User: What chemical problem does this site on the Mss4-like protein from Lipomycetaceae pose for a 65-residue minibinder?

Target: MAPKQQYAELATPPKEGERNVHKICCPYNNCSSIILSPGMGVLRKRIQIPRSFTDREKHEKEQATSEANNVEKELFWVLGDPFDFDNLGFSKSSSAGVKYLACADCDRGPLGYHDSNFVAEDGGKEFLLSANLVLYQ

Starting binder: QNFFRENLVFKIRPQIKDRFKELLKMSEEEFYKELEKLKNEEGERYGKEMFEEMRKEYQEELRRR

In silico complex, binder last:
């Protein structure tokens, strides 16, 4: 059984645009949940997890200016269909339209987010699982 | 730590994922009939937001056809 690794521990860390070759697992102690199967996500840079559920105007300004300013972006595994996750829980939406993602088995998070106001280039929605918060196997 | 336990409104799990994949193969008429049946039989178990997400994904799948 291969040990679970963090993103930084991978011998060949995936790059933006690549699909996950590993199973993606819950990072929390005493949890063996598989969150995402190989091949299901695409790695992209996006704005880091929002700090406040109620700060809609701040979040929207950060998204609108992120490419012109030094707003920090992180790597996320992107999915368009939430039913493509194997085990994942979803919070209720904040007033800003953001749901937080959490492990379905241990109920701990955040592991990522979904912004219902975001529309991808192809018109689809995006569910974002943080590459640095999860484990790889 | 326990914040999400009280604030999670739906969960994707292999069993409901597998059920939804079967529903995706149905015609629109059959899908809505089966979705209503599932809501009536198991609505409190899965939470009503789950069924709205199923409906949204089915409609996106229809648009791809």
């Amino acid at each position: 059984m291969a040990p679970k690794q963090q993103y930084a521990e991978l011998a060949t860390p995936p790059k933006e645009g690549e699909r996950n070759v590993h199973k993606i697992c819950c990072p929390y102690n005493n949890c063996s949940s598989i969150i995402l199967s190989p091949g299901m996500g695409v790695l992209r840079k996006r704005i880091q997890i929002p700090r406040s559920f109620t700060d809609r105007e701040k979040h929207e300004k950060e998204q609108a200016t992120s490419e012109a300013n030094n707003v920090e972006k992180e790597l996320f595994w992107v999915l368009g269909d939430p039913f493509d996750f194997d085990n994942l829980g979803f919070s209720k939406s904040s007033s800003a339209g953001v749901k937080y993602l959490a492990c379905a088995d241990c109920d701990r998070g955040p592991l990522g987010y979904h912004d219902s106001n975001f529309v991808a280039e192809d018109g689809g929605k995006e569910f974002l699982l943080s590459a640095n918060l999860v484990l790889y196997q | 730590q326990n914040f999400f336990r009280e604030n999670l409104v739906f969960k994707i799990r292999p069993q409901i994922k597998d059920r939804f994949k079967e529903l995706l193969k149905m015609s629109e008429e059959e899908f809505y009939k089966e979705l209503e049946k599932l809501k009536n039989e198991e609505g409190e178990r899965y939470g009503k937001e789950m069924f709205e997400e199923m409906r949204k994904e089915y409609q996106e799948e229809l648009r791809r056809r």

Expert: The site combines a strand edge that offers backbone hydrogen bonds, exposed hydrophobic side chains and many charged groups, which are costly to bury without partners. The starting binder pairs its short strand with target L88 to K92, lays its N-terminal loop near target Y100 and P110, and brings its first and third helices around target F83, which sits among aspartates.

Every structure and outcome here is computed by a predictive model, with nothing measured in a laboratory.

User: What do the binder replacements F10L, K17R and E57W do?

Expert: Predicted binding is weaker. L10 keeps the strand contacts with target F90, and R17 still pairs with target D86. In the third helix, W57 covers more surface but gives up a salt bridge to target K125, while binder E49 loses one to target K99. The extra coverage may not repay those losses.

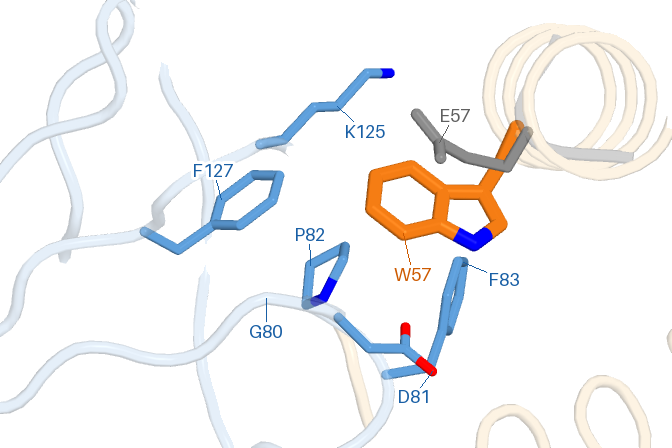
E57W is shown near target D81, F83, K125 and F127, with the old side chain gray, the new one orange and target residues blue. These views use one predicted model apiece and draw its polar contacts as dashes; some don't hold up in repeat predictions, and the text doesn't count them.

User: How about F3L, I12H, K17D and E60M?

Expert: The modelled interaction gets much weaker, and no reliable pose emerges. Plausibly, histidine is too polar for I12's place against target P82, F83 and F90, while D17 faces repulsion from target D84 and D86.

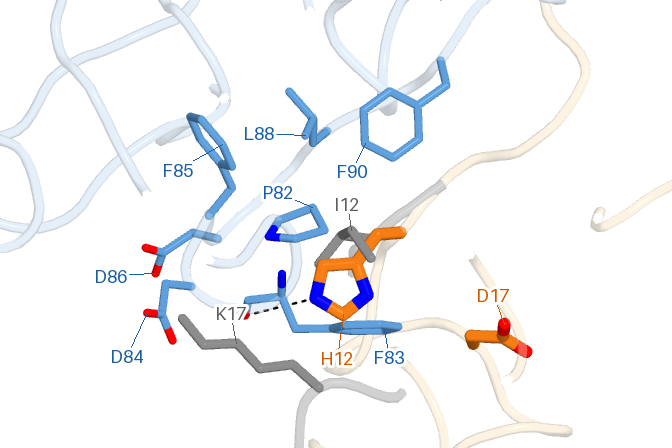
I12H and K17D are shown with target F83, D84, D86 and F90.

User: And R13E, E49M, M54E and E57R?

Expert: Predicted binding is far weaker, with the binder's placement uncertain. The original residues form salt bridges to target D105, K99 and K125, and M54 rests on target F83. Reversing or removing those charges while putting an acid beside the ring probably spoils both kinds of contact.

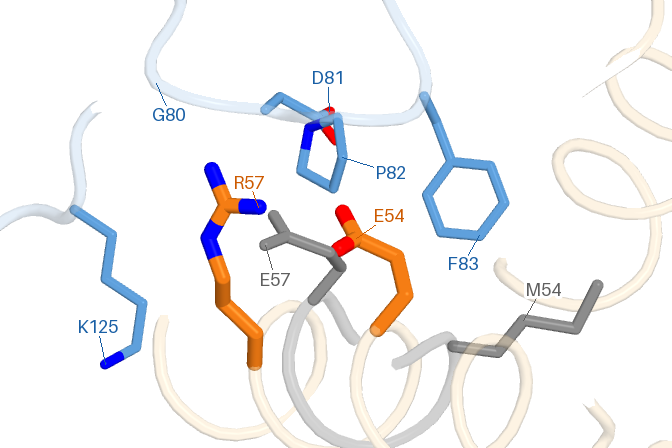
E57R and M54E appear beside target D81, F83 and K125.

User: What happens with E6G, I12V and F20Y?

Expert: This design has weaker predicted binding. The shorter V12 keeps its backbone bond to target L88 but no longer reaches target F90, while Y20 stays on target F83. Position 6 has no steady contact, yet glycine might loosen the loop, since neighbouring N7 loses its backbone bond to target K92.

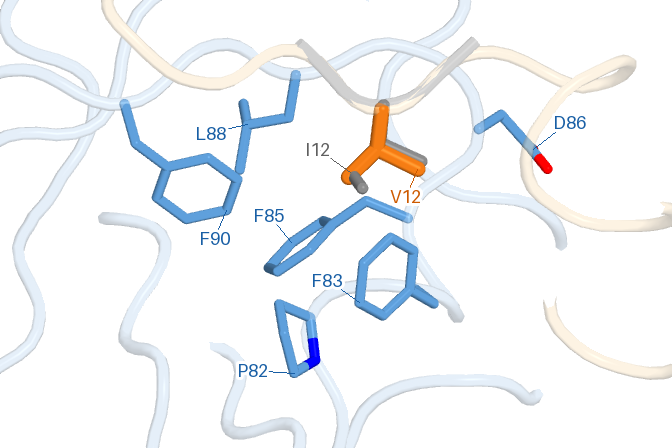
I12V is shown among target F83, L88 and F90.

User: What about K11F, K17L and E57Q?

Expert: The modelled interaction becomes much weaker, leaving no dependable structure. These replacements remove the charges that pair with target D107, D86 and K125, respectively, which suggests that the pairs matter as a group.

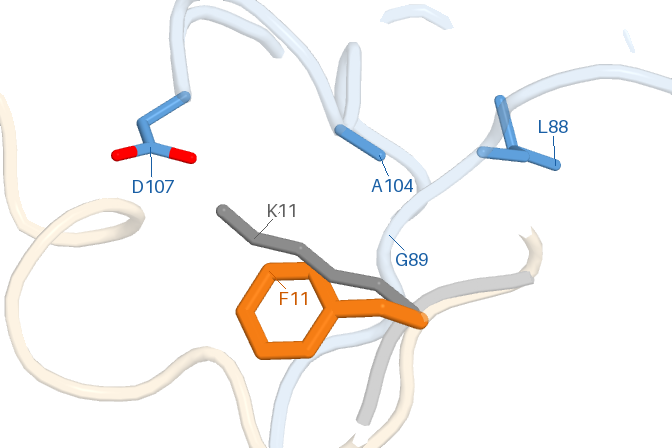
K11F appears with target G89, A104 and D107.

User: Suppose I12V and F20Y come with F10Y.

Expert: Predicted binding is about unchanged, so the start remains the best design so far. Y10 preserves the strand contacts, V12 now reaches target F90, and Y20 hydrogen-bonds to target D81. The difference from the earlier V12 design could come from adding Y10 or from retaining E6.

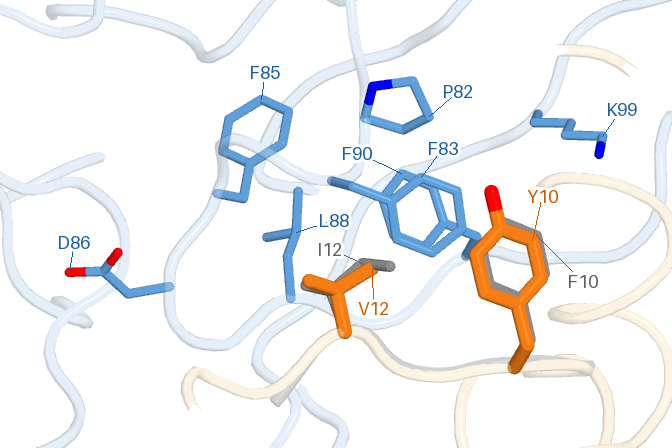
I12V and F10Y are shown near target F83, F90 and K99.

User: How do K17V and E60Y fare?

Expert: Predicted binding is much weaker. In the first helix, K17 bonds to the backbone of target D84 and pairs with target D86, and valine can do neither. Y60 finds no stable partner, and binder E57 loses its bridge to target K125. Removing the positive charge beside that acidic loop is a likely cause, though it is not isolated.

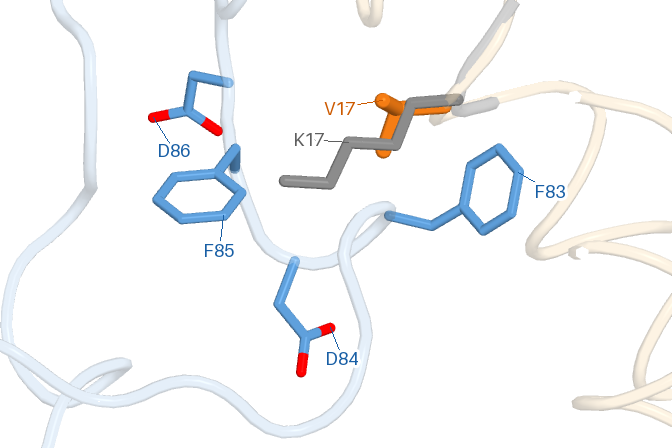
K17V is shown beside target F83, D84, F85 and D86.

User: What follows from F4L, R13E and E49D?

Expert: The modelled interaction gets weaker. L4 touches the same target residues as F4, but E13 turns a salt bridge with target D105 into a meeting of like charges. D49, perhaps too short, loses target K99.

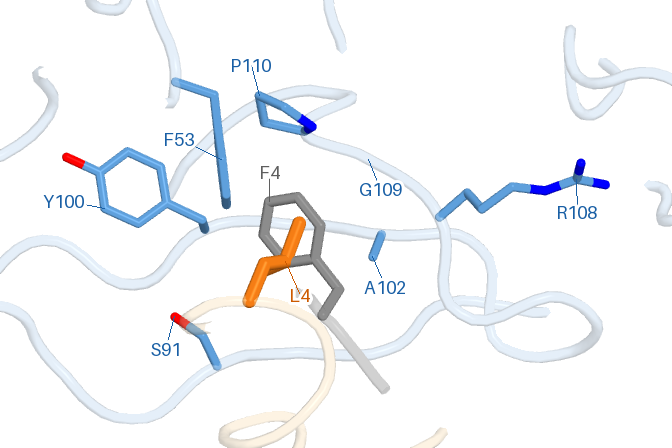
F4L appears among target Y100, A102, G109 and P110.

User: And N2Y, F10Y and K21H?

Expert: Predicted binding is stronger, making this the best design so far, and all three carry forward. In the loop, Y2 gains packing against target R108. Y10 keeps the contacts with target F90, H21 in the first helix grazes target F83 and D84, and binder E53 picks up a bridge to target K99. Any of the three could contribute.

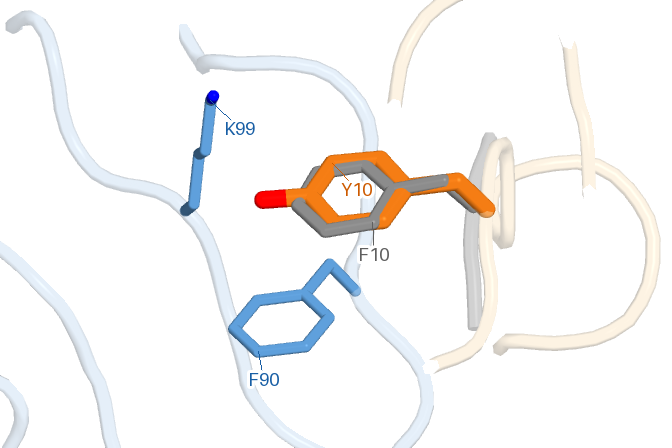
F10Y is shown with target F90 and K99.

User: From that design, what do Y2N and F20Y do?

Expert: They make predicted binding weaker. N2 gives up the packing on target R108, and although Y20 stays against target F83, binder I12 loses touch with target P82. Either the lost loop contact or the added hydroxyl could be responsible.

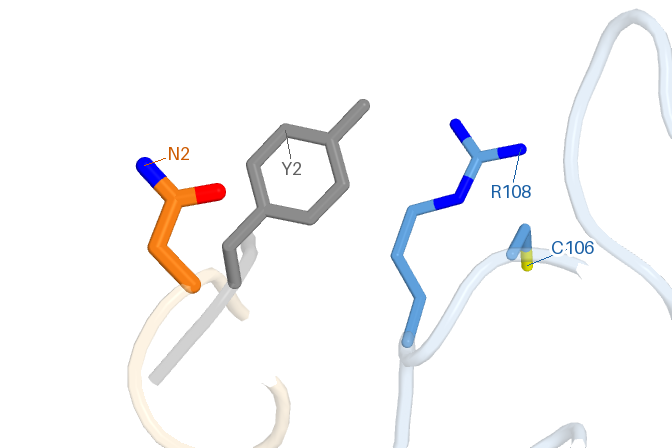
Y2N appears near target C106 and R108.

User: What about E53Y alone?

Expert: The modelled interaction is weaker. Tyrosine at this third-helix position still contacts target F83 but cannot form the salt bridge to target K99. Binder M54 also comes off target F83, so the rigid ring may disturb nearby packing. New contacts in the N-terminal loop do not appear to compensate.

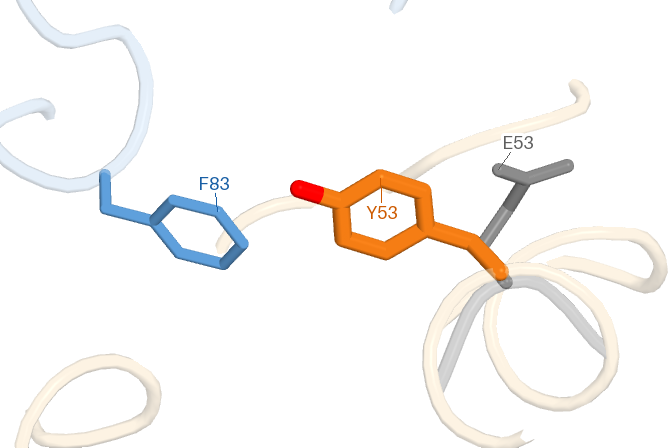
E53Y is shown against target F83.

User: How do P14N and M50Y turn out?

Expert: Predicted binding is far weaker, and the pose is unresolved. P14 only brushes target D86 and N87, but its rigidity may shape the start of the first helix. M50 lies against target F83, where tyrosine might be too bulky.

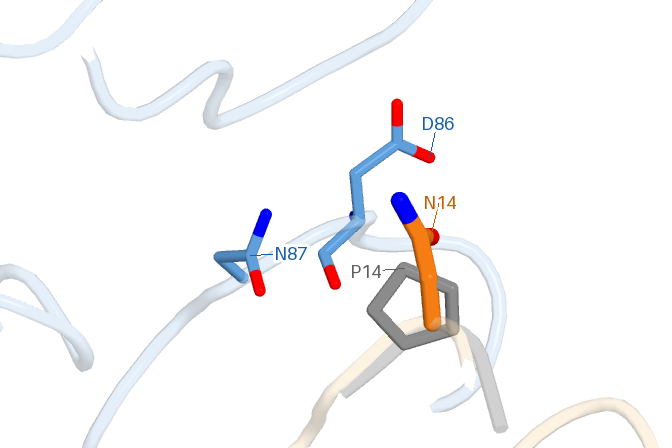
P14N appears beside target D86 and N87.

User: What if E53Y is paired with F4V?

Expert: The modelled interaction gets much weaker. F4 nestles against target S91, Y100, A102 and P110, and the small V4 loses all of those, though it keeps touching target F53. Since E53Y alone costs less, a large side chain at binder position 4 appears important.

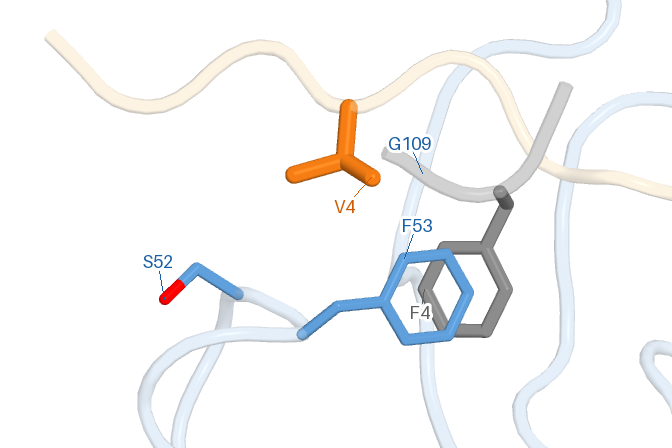
F4V is shown with target S52, F53 and G109.

User: And K56E with E60I?

Expert: Predicted binding is stronger, and both replacements join the best design so far. In the third helix, E56 swaps a positive charge near target K125 for a salt bridge with it. I60, like the glutamate before it, only skims that lysine. The new charge pair is the more visible explanation, although the effects are not separated.

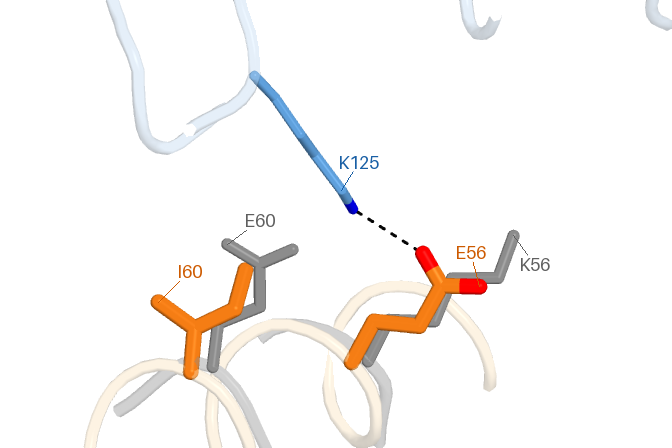
K56E and E60I appear beside target K125.

User: What do K11I, I12F and P14T do?

Expert: This design has much weaker predicted binding and no trustworthy pose. I11 cannot replace the salt bridge to target D107, F12 may overfill the space between target F83 and F90, and T14 removes proline's backbone constraint.

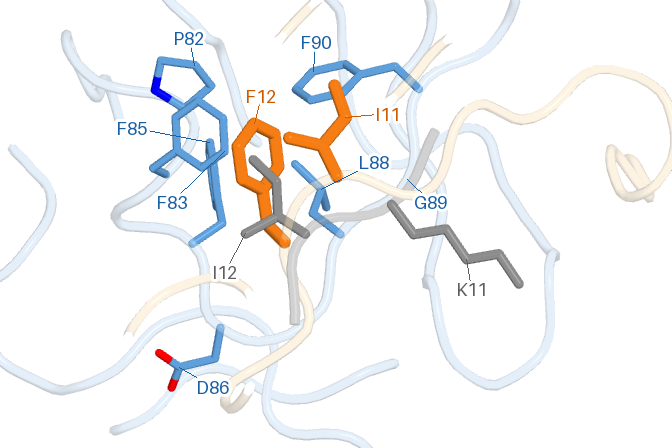
I12F and K11I are shown near target F83, L88, G89 and F90.

User: How about R13T alone?

Expert: Predicted binding stays about the same, and R13 is retained. Just past the strand, threonine loses the salt bridge to target D105 and hydrogen bonds to target N87 and A104. Binder I16 and K17 gain packing on target F83 and F85, respectively, which may compensate. A well-connected residue can still be replaceable.

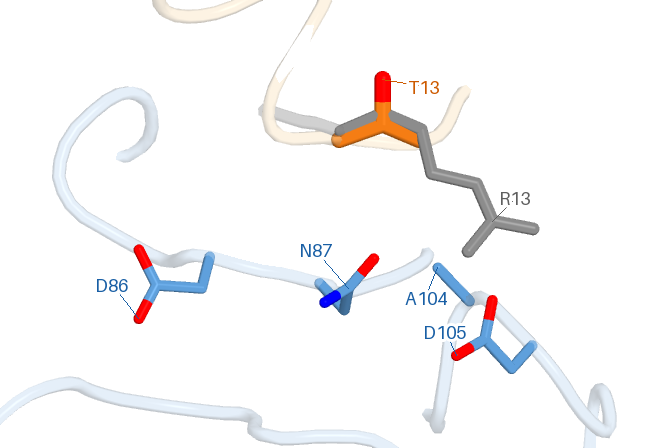
R13T appears with target D86, N87, A104 and D105.

User: What happens with F3R, E6K, L8R and Y10V?

Expert: The modelled interaction is far weaker, and the binder cannot be placed with confidence. F3 and E6 have no steady contacts to lose. L8, however, sits against target G89, F90 and A102, where a charge is probably unwelcome, and V10 removes a ring that rests on target F90.

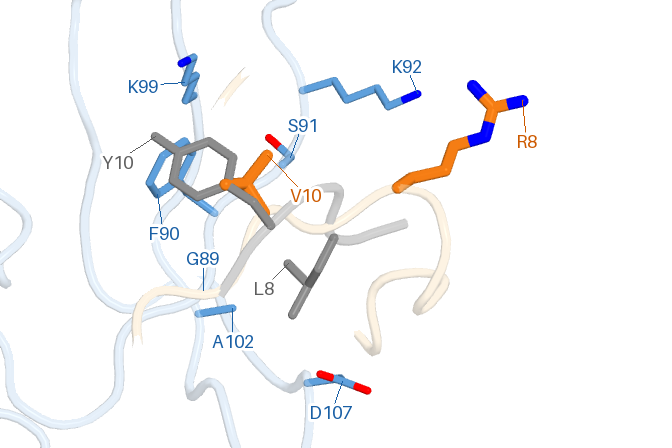
L8R and Y10V are shown among target G89, F90, A102 and D107.

User: And the single replacement Y10F?

Expert: Predicted binding gets stronger, so F10 returns in the best design so far. Both rings lie on target F90 with the same backbone pairing, so the contacts do not explain the gain. It hints that the earlier improvement involving F10Y owes more to N2Y or K21H.

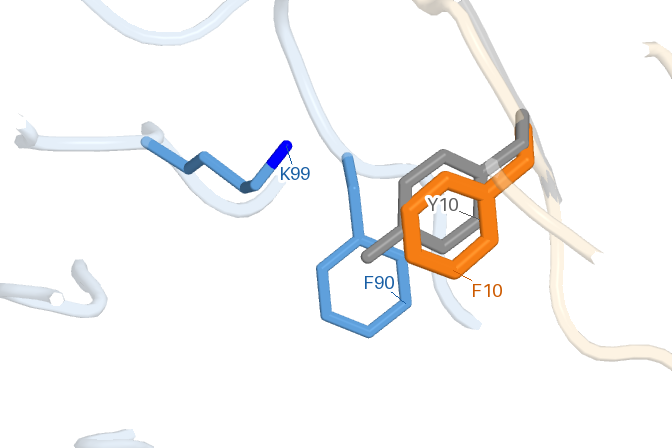
Y10F appears with target F90 and K99.

User: What about Y2N, R5G, E53M and E57M?

Expert: The modelled interaction gets stronger, and all four are kept. Both methionines reach target P82 and F127, and M57 removes an acid from beside target D81. Flexible hydrophobic packing may outweigh the lost bridges to target K125, which still has binder E56 as a partner. Binder H21 also gains a hydrogen bond to target D81. In the loop, N2 keeps the backbone bond to target G109, and G5, like R5, hardly contacts target D107. No single replacement can take the credit.

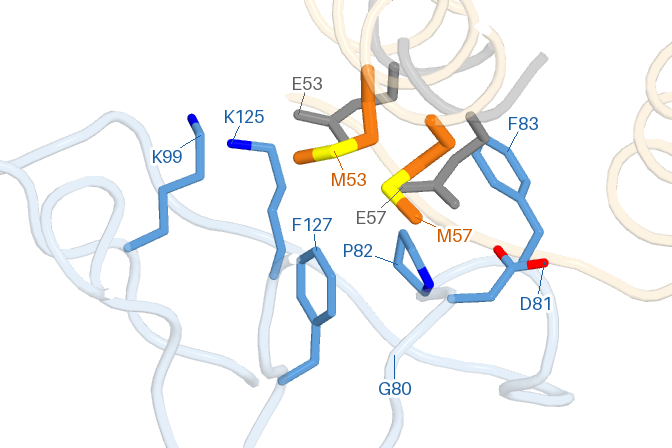
E57M and E53M are shown near target D81, P82, F83, K125 and F127.

User: Which design is best overall?

Expert: That last design, whose predicted binding is far stronger than the start's, with a confidently modelled interface. It carries R5G, K21H, E53M, K56E, E57M and E60I.

Final binder: QNFFGENLVFKIRPQIKDRFHELLKMSEEEFYKELEKLKNEEGERYGKEMFEMMREMYQIELRRR

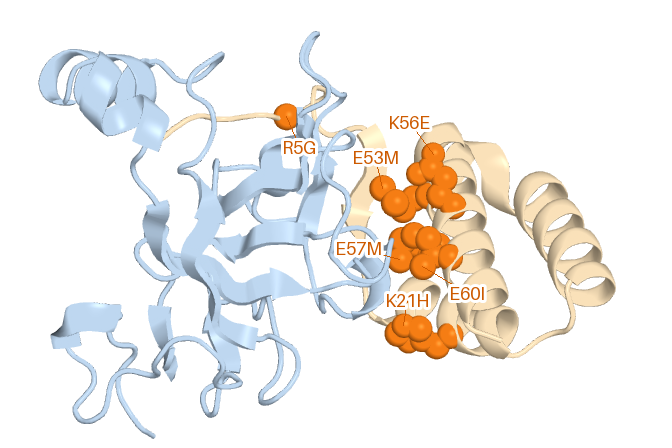
The final complex shows the target in pale blue, the binder in pale orange and side chains that differ from the start as orange spheres.

User: What does this target want from a binder?

Expert: The predictions favor a strand paired with target L88 to K92, supported by a large hydrophobic residue at binder position 4, leucine at 8, phenylalanine over tyrosine at 10, and a branched aliphatic residue at 12. Around target P82, F83 and F127, they favor binder F20 and flexible methionines at 50, 53, 54 and 57. Complementary polar groups line the rim: binder K11 meets target D107, K17 meets target D86, H21 meets target D81, E49 meets target K99, and E56 meets target K125. Binder position 13 tolerates threonine.

They argue against shrinking binder position 4 to valine or placing tyrosine at 53. Less certainly, because the replacements come in groups, they also disfavor losing the lysines at 11 and 17, putting charges at 8 or 54, crowding 12 or 50 with rings, and pointing acids at the target's aspartates.